The target was a DUF2635 domain-containing protein from Vibrio.

Target sequence: MSLGKKLIFLKPKKTQVPVRKPEGGFLAEGGEDVERSAYWLRRIKDGDVLQPSDEEVEAIKKARADEKAKQLEQQKKAAKAKPQTDKGE

Starting antibody Fv: VH: QVQLQQSGAELVKPGASVKLSCKASGYTFIDHRMHWVKQRPGQGLEWIGEIFPLFDIINYNQIFEGKATLTVDKSSTTAYLQLSSLTSEDSAVYYCARMKGNIYTMDYWGQGTSVTVSS VL: DIVMTQSPSSLTVTAGEKVTMTCKSSQSLFLSQYKINFLTWYQQIPGQPPKLLIYWASTRHSGVPDRFTGSGSGTDFTLTISSVQAEDLAVYYCQNLLNDPYTFGVGTKLELK

The two are predicted to dock like this:
């Protein structure tokens, strides 16, 4: 039996309406994986959050990953202006 | 860490347009709203509007509709504020500020861009 | 629009003194569903951008010294500096973050004697 609970991807149903997380702070406005818990099931039932389709979730995660990759590439370009021990790749 | 690097000072003529940029780094740009705020010399702060890049959602303060246009370039993680039909009332410092979504608060501000409208 | 009223407009104090300034909103900033006041305090040192001090009325942002305390709820909010230091010379702004437009107060200027 896994102690790592099943994750579900949720985002706030309405833009500009924050949704509180039990551990503090607010749910990411673009959505994030959260533990499938009684708290989050209640938020779904009450209409505070929604679970995007699997296709939408993958698109969001891909957009995030693509941005991270581009930022890393820009950091490498800035650093190579005077490369010293850079072994990048 | 989080940085918001704004474009340089602008000296422009009345009636012209100007496009200010805000280059973001050190965080996931598409996940956080970018806000724009105006500050006239020696005066307080005025909220212009916000853009959420992930979903292309834009909200303006009503008094800046028709004056301000917010856009983003996701590929360069840059936000833009375009000001049109410039008058002396538009002379100000313009800030971009990131809203950290998990606290719904503007936690990082750019250094500001001074716009001077003179004939 | 939610009107944010700050008082006093300026304060002149001696280093080491306790300072209190207020911010009143024309509507409650308390969202009862989450028990959070969407009121934020900023510090703006002359020539610099605003810097986040306090969010949710009373939560200090990371790196903000303990001498800064936010309090209040609903429409009445207070920022207290328990022992003012030279580096605290600035204008302090409150902001409504409950509903757009996200309006600011006009600021309280803190000066040292």

Nothing was measured: every structure and every effect on binding was predicted by a model.

## Mutant 1: heavy Asn102

The edit was heavy asparagine 102 to glutamate (numbering runs sequentially along each chain). The asparagine only grazed target Gly25 and Phe26. Under this edit, the predicted interface became neither clearly stronger nor weaker, and the starting design remained the parent, the best design so far. Heavy Glu102 made a backbone-to-backbone hydrogen bond with target Phe26, an interaction requiring no carboxylate, and heavy Thr77 gained contact with target Gln71.

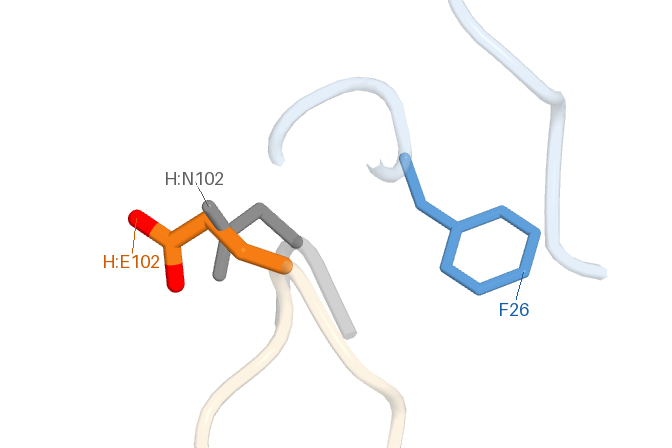
Heavy asparagine 102 (gray) to glutamate (orange), with target Phe26 (blue). Here and below, any dashes link polar atoms that lie close in one sampled model; a bond that most other predictions lack is treated as absent in the text.

## Mutant 2: heavy Arg33

Heavy arginine 33 to leucine replaced a side chain that lay against target Glu29 and formed a salt bridge with it. The edit greatly weakened predicted binding and was dropped. The complex could not be modelled reliably, but leucine's inability to pair with a carboxylate was a likely cause.

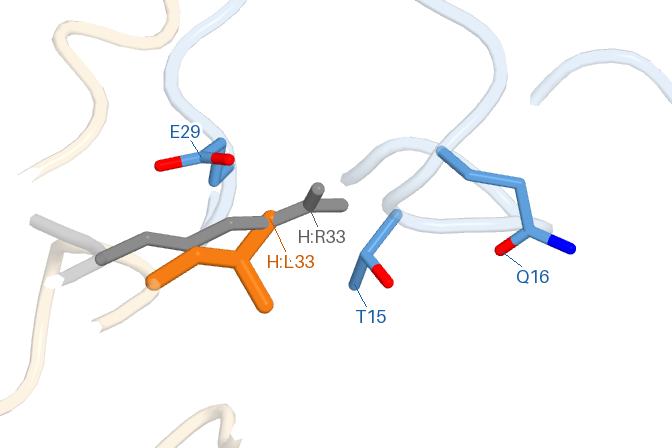
Heavy arginine 33 to leucine, with target Thr15, Gln16 and Glu29.

## Mutant 3: heavy Ile30

Heavy isoleucine 30 to valine shortened a residue that rested on Ala63, Arg64 and Glu67 of a target helix, its backbone hydrogen-bonded to that glutamate. Grafting the edit onto the parent loosened its predicted grip, so isoleucine stayed. No dependable pose emerged. Isoleucine's extra carbon may have been needed to cover the helix surface.

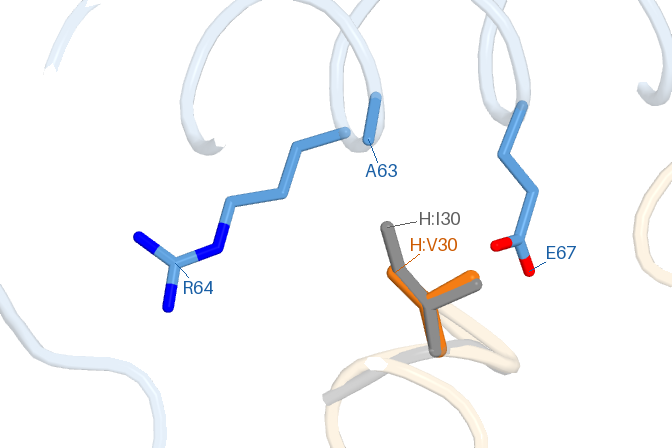
Heavy isoleucine 30 to valine, with target Ala63, Arg64 and Glu67.

## Mutant 4: heavy Arg33

Heavy arginine 33 to tyrosine again replaced the salt-bridge partner of target Glu29. Binding was expected to decrease relative to the parent, which was retained. The tyrosine touched target Glu29 and Thr15 and hydrogen-bonded to the latter. These contacts perhaps made it less costly than leucine, but neither neutral residue could supply arginine's charge.

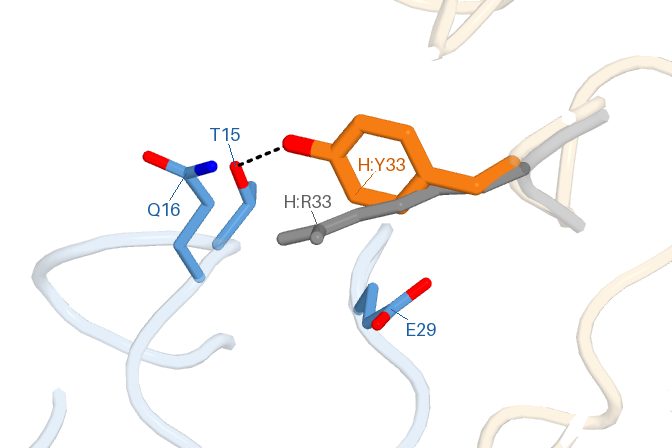
Heavy arginine 33 to tyrosine, with target Thr15, Gln16 and Glu29.

## Mutant 5: heavy 29, 31 and 57, light 56

This mutant combined heavy phenylalanine 29 to histidine, aspartate 31 to isoleucine and isoleucine 57 to glutamine with light tryptophan 56 to tyrosine. The old residues had, respectively, a backbone hydrogen bond to target Glu67, a salt bridge to target Arg64, and packing against target Thr15 and Phe26. The prediction flagged a large affinity loss, and no edit was kept. The pose was uncertain. Removing the salt bridge was a plausible cause, though not an isolated one.

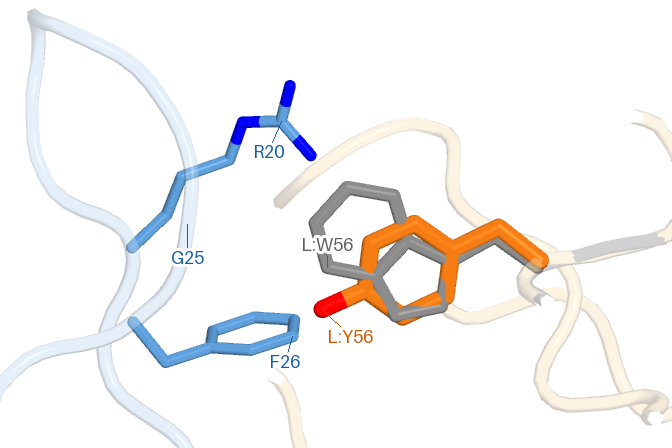
Light tryptophan 56 to tyrosine, laid onto the parent's pose, with target Arg20, Gly25 and Phe26.

## Mutant 6: heavy 28, 31, 50 and 54

The heavy-chain edits were threonine 28 to asparagine, aspartate 31 to glutamate, glutamate 50 to lysine and leucine 54 to phenylalanine. On the target, the threonine brushed Arg64 and Glu67, the aspartate paired with Arg64, the glutamate hydrogen-bonded to Gln16, and the leucine covered Gly30. Under these edits the predicted interface became much weaker, and the parent stood. With no trustworthy pose, charge reversal near target Gln16 and crowding at target Gly30 remained only possible explanations.

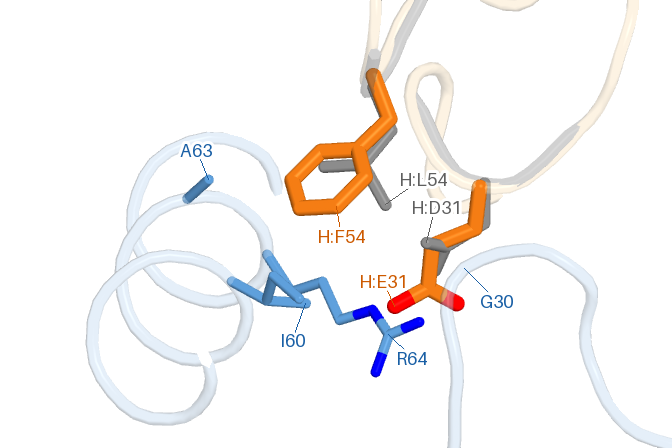
Heavy leucine 54 to phenylalanine and aspartate 31 to glutamate, laid onto the parent's pose, with target Gly30, Ile60, Ala63 and Arg64.

## Mutant 7: heavy Thr28

Heavy threonine 28 to isoleucine altered a residue in only glancing contact with target Arg64 and Glu67. The edit improved predicted binding, and this mutant became the parent. Heavy Ile28 settled against target Lys68. Lysine carries its charge on a long hydrocarbon stem, which probably suited the larger, nonpolar side chain.

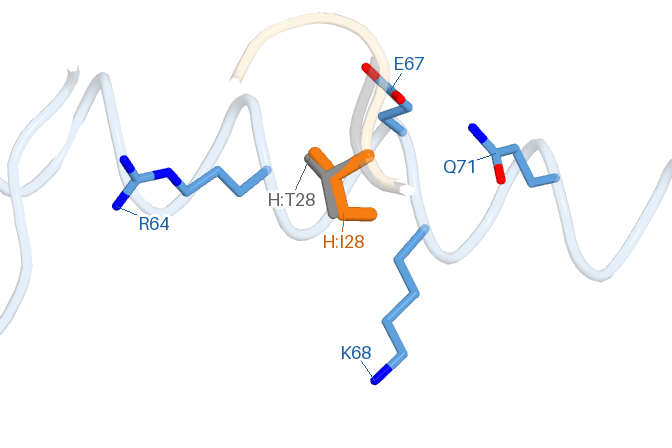
Heavy threonine 28 to isoleucine, with target Arg64, Glu67, Lys68 and Gln71.

## Mutant 8: heavy 52 and 102, light 30 and 31

Heavy phenylalanine 52 to leucine and asparagine 102 to aspartate came with light phenylalanine 30 to leucine and leucine 31 to asparagine. In the parent, heavy Phe52 lay on target Glu29 and Gly30, and heavy Asn102 now shared a backbone hydrogen bond with target Phe26. Neither light residue touched the target consistently. Grafting on these edits improved the modelled grip, and all were carried into a new parent.

Heavy Leu52 scarcely reached target Glu29, heavy Asp102 kept the backbone bond, and the edited light residues still lacked steady contact. Elsewhere, heavy Asn59 met target Gln16 and light Trp56 met target Arg20, while light Tyr34 lost its hydrogen bond to the backbone of target Pro18. The loops may have settled more favorably, but no single edit could be credited.

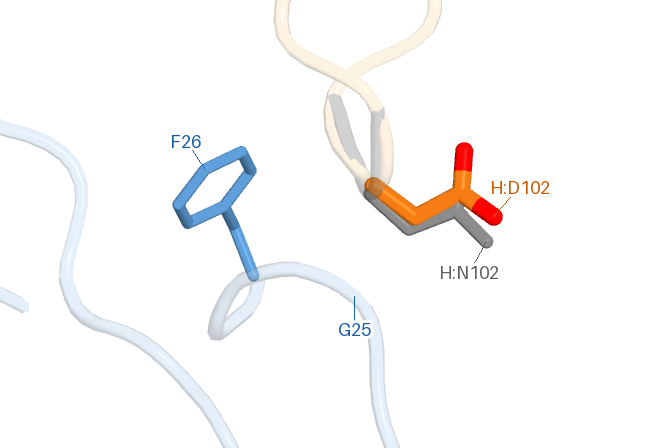
Heavy asparagine 102 to aspartate, with target Gly25 and Phe26.

## Mutant 9: heavy Phe55

Heavy phenylalanine 55 to valine replaced a ring lying against target Lys11, Gly30 and Ile60. Binding was expected to fall sharply relative to the parent, which was kept. Valine made no lasting contact, apparently being too short to span this patch. Light Tyr34 regained its bond to target Pro18, but heavy Arg33 lost a hydrogen bond to target Thr15, and heavy Asn59 and Tyr104 ceased packing against target Gln16.

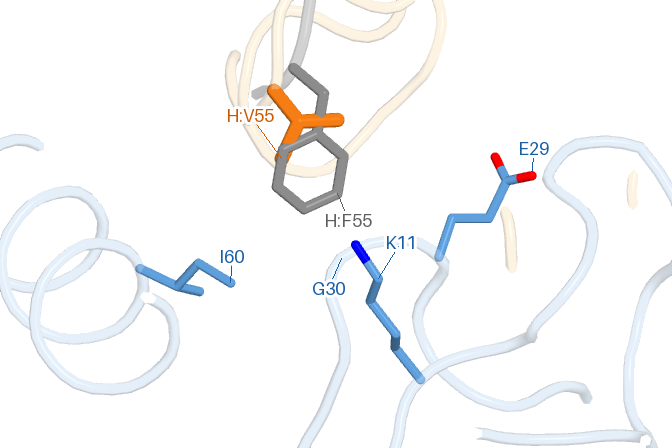
Heavy phenylalanine 55 to valine, with target Lys11, Glu29, Gly30 and Ile60.

## Mutant 10: heavy Ile57

Heavy isoleucine 57 to tyrosine enlarged a residue that by now just skimmed target Thr15. The model flagged a possible affinity loss, and the edit was discarded. The tyrosine lay against target Thr15 and Gln16, and heavy Ile28 reached target Glu67. However, heavy Arg33 lost its bond to target Thr15, and heavy Asn59 and Tyr104 their packing on target Gln16. The ring seemed to displace better partners.

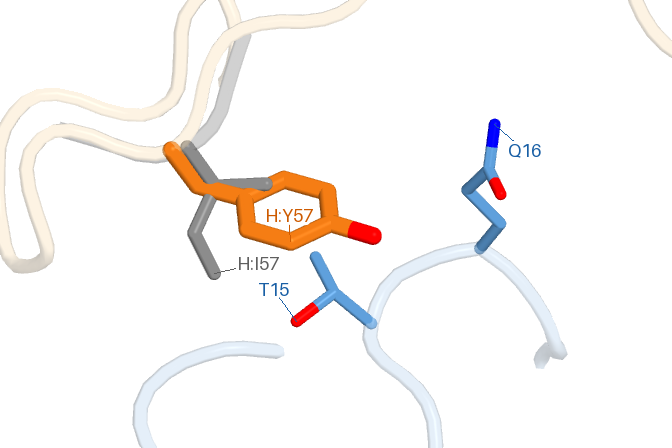
Heavy isoleucine 57 to tyrosine, with target Thr15 and Gln16.

## Mutant 11: heavy 28, 30, 32 and 102

The heavy chain received isoleucine 28 to threonine, isoleucine 30 to threonine, histidine 32 to tyrosine and aspartate 102 to proline. The first isoleucine touched target Lys68, and the second target Ala63, Arg64 and Glu67. The histidine had no steady partner, and the aspartate's backbone bonded to target Phe26. Under these edits the predicted interface became far weaker, and none was retained.

The antibody bound in a different pose, with heavy Pro102 against target Val17 and the other edited residues disengaged. Lost helix packing and proline's lack of a backbone NH could both have contributed.

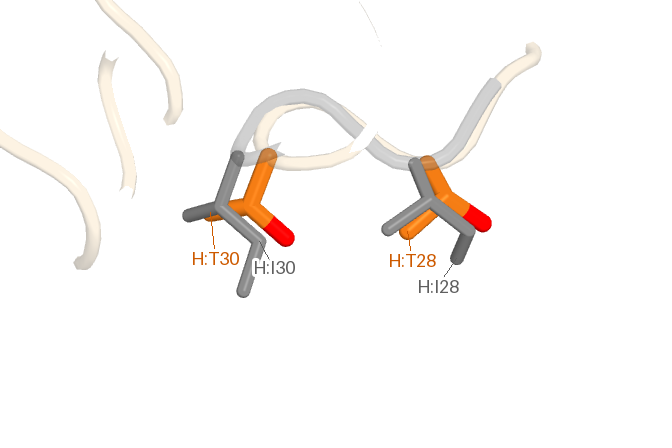
Heavy isoleucines 28 and 30 to threonine, with the parent laid onto the mutant's pose and no target residue near enough to draw.

## Mutant 12: heavy Phe55

Heavy phenylalanine 55 to glutamine put an amide where the ring had met target Lys11, Gly30 and Ile60. The edit weakened predicted binding and was set aside. Glutamine only brushed target Lys11. Its length may have made it less damaging than valine, but neither offered a broad, flat, nonpolar face.

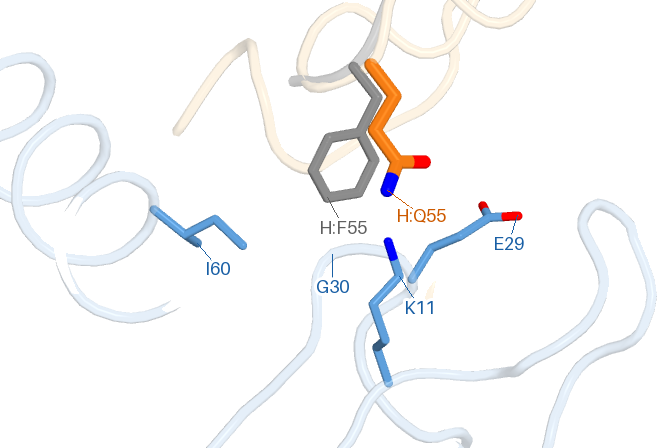
Heavy phenylalanine 55 to glutamine, with target Lys11, Glu29, Gly30 and Ile60.

## Mutant 13: heavy 28, 54 and 104, light 36

Heavy isoleucine 28 to tyrosine, leucine 54 to phenylalanine and tyrosine 104 to valine accompanied light isoleucine 36 to tryptophan. Heavy Ile28 touched target Lys68, and heavy Leu54 target Gly30. Heavy Tyr104 lay across target Gln16, Pro18 and Phe26, hydrogen-bonding to the glutamine's backbone, while light Ile36 met target Arg20 and Phe26.

Grafted onto the parent, the edits greatly loosened its predicted grip and were rejected. The model could not place the antibody with confidence. Either losing the tyrosine's broad contact or adding bulk elsewhere could have been responsible.

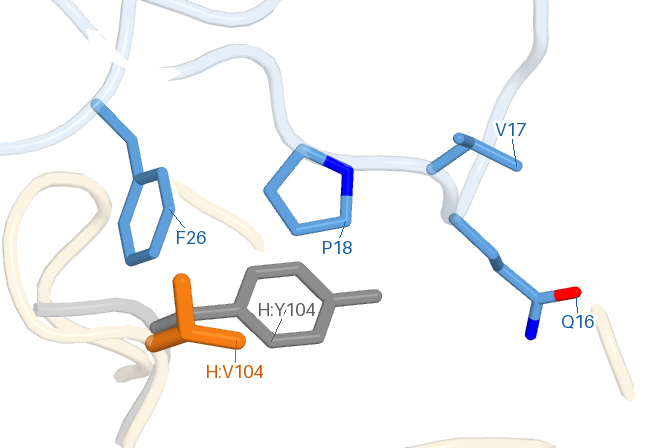
Heavy tyrosine 104 to valine, laid onto the parent's pose, with target Gln16, Val17, Pro18 and Phe26.

## Mutant 14: light Asp100

Light aspartate 100 to glutamate lengthened a hydrogen-bond partner of target Gln16. Binding was expected to decrease relative to the parent, so aspartate stayed. Glutamate preserved the bond, but heavy Asn59 and Tyr104 no longer packed against that glutamine. The added methylene probably disturbed a closely fitted cluster.

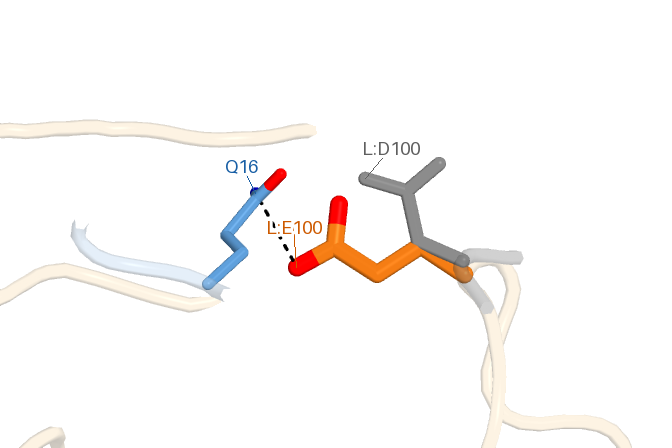
Light aspartate 100 to glutamate, with target Gln16.

## Mutant 15: heavy Ile30

Heavy isoleucine 30 to threonine, now made alone, changed the residue that rested on target Ala63 and Arg64 and bonded through its backbone to target Glu67. The prediction flagged a large affinity loss, and the parent was kept. No reliable pose was found. Valine had been costly in an earlier parent, and the similarly sized but polar threonine cost more, suggesting that both reach and nonpolar character mattered. This edit might also have explained much of mutant 11's loss.

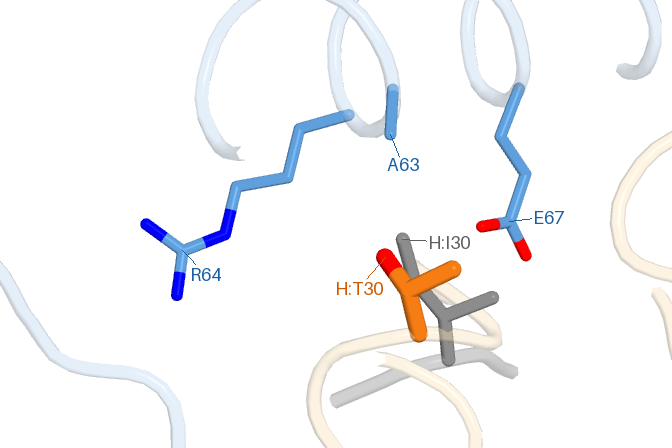
Heavy isoleucine 30 to threonine, with target Ala63, Arg64 and Glu67.

## What the predictions favored

The best design was mutant 8, predicted to bind far better than the start. It carried heavy Ile28, Leu52 and Asp102 with light Leu30 and Asn31.

Final antibody Fv: VH: QVQLQQSGAELVKPGASVKLSCKASGYIFIDHRMHWVKQRPGQGLEWIGEILPLFDIINYNQIFEGKATLTVDKSSTTAYLQLSSLTSEDSAVYYCARMKGDIYTMDYWGQGTSVTVSS VL: DIVMTQSPSSLTVTAGEKVTMTCKSSQSLLNSQYKINFLTWYQQIPGQPPKLLIYWASTRHSGVPDRFTGSGSGTDFTLTISSVQAEDLAVYYCQNLLNDPYTFGVGTKLELK

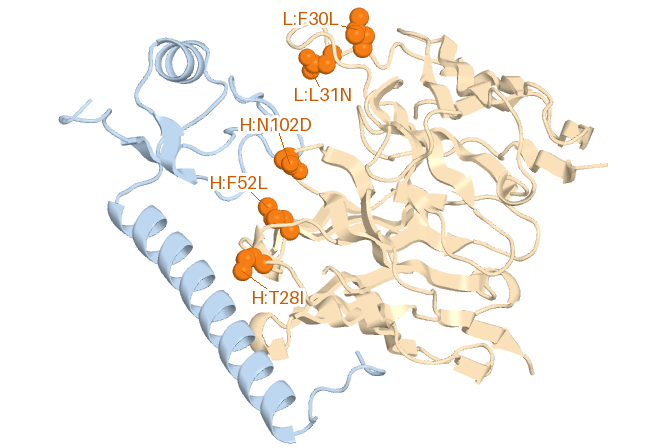
The final complex, with the target pale blue, the antibody pale orange and the side chains that differ from the start as orange spheres.

Along the target helix, the predictions favored isoleucine at heavy 28 and 30, against target Lys68, Ala63 and Arg64. They also favored an aromatic ring at heavy 55 over target Lys11, Gly30 and Ile60, and a positive charge at heavy 33 opposite target Glu29. Around target Gln16, they preferred the shorter acid at light 100 and isoleucine over tyrosine at heavy 57.

Other modelled contacts were never tested singly. These included the salt bridge from heavy Asp31 to target Arg64, the hydrogen bond from heavy Glu50 to target Gln16, and the largely aromatic surface that heavy Tyr104 and light Tyr34, Ile36, Phe38 and Trp56 presented to target Pro18, Arg20 and Phe26.

The changes to avoid were shrinking the nonpolar anchors at heavy 30 and 55 or making them polar, neutralizing heavy Arg33, and adding length or bulk beside target Gln16, even when the new side chain made contacts of its own.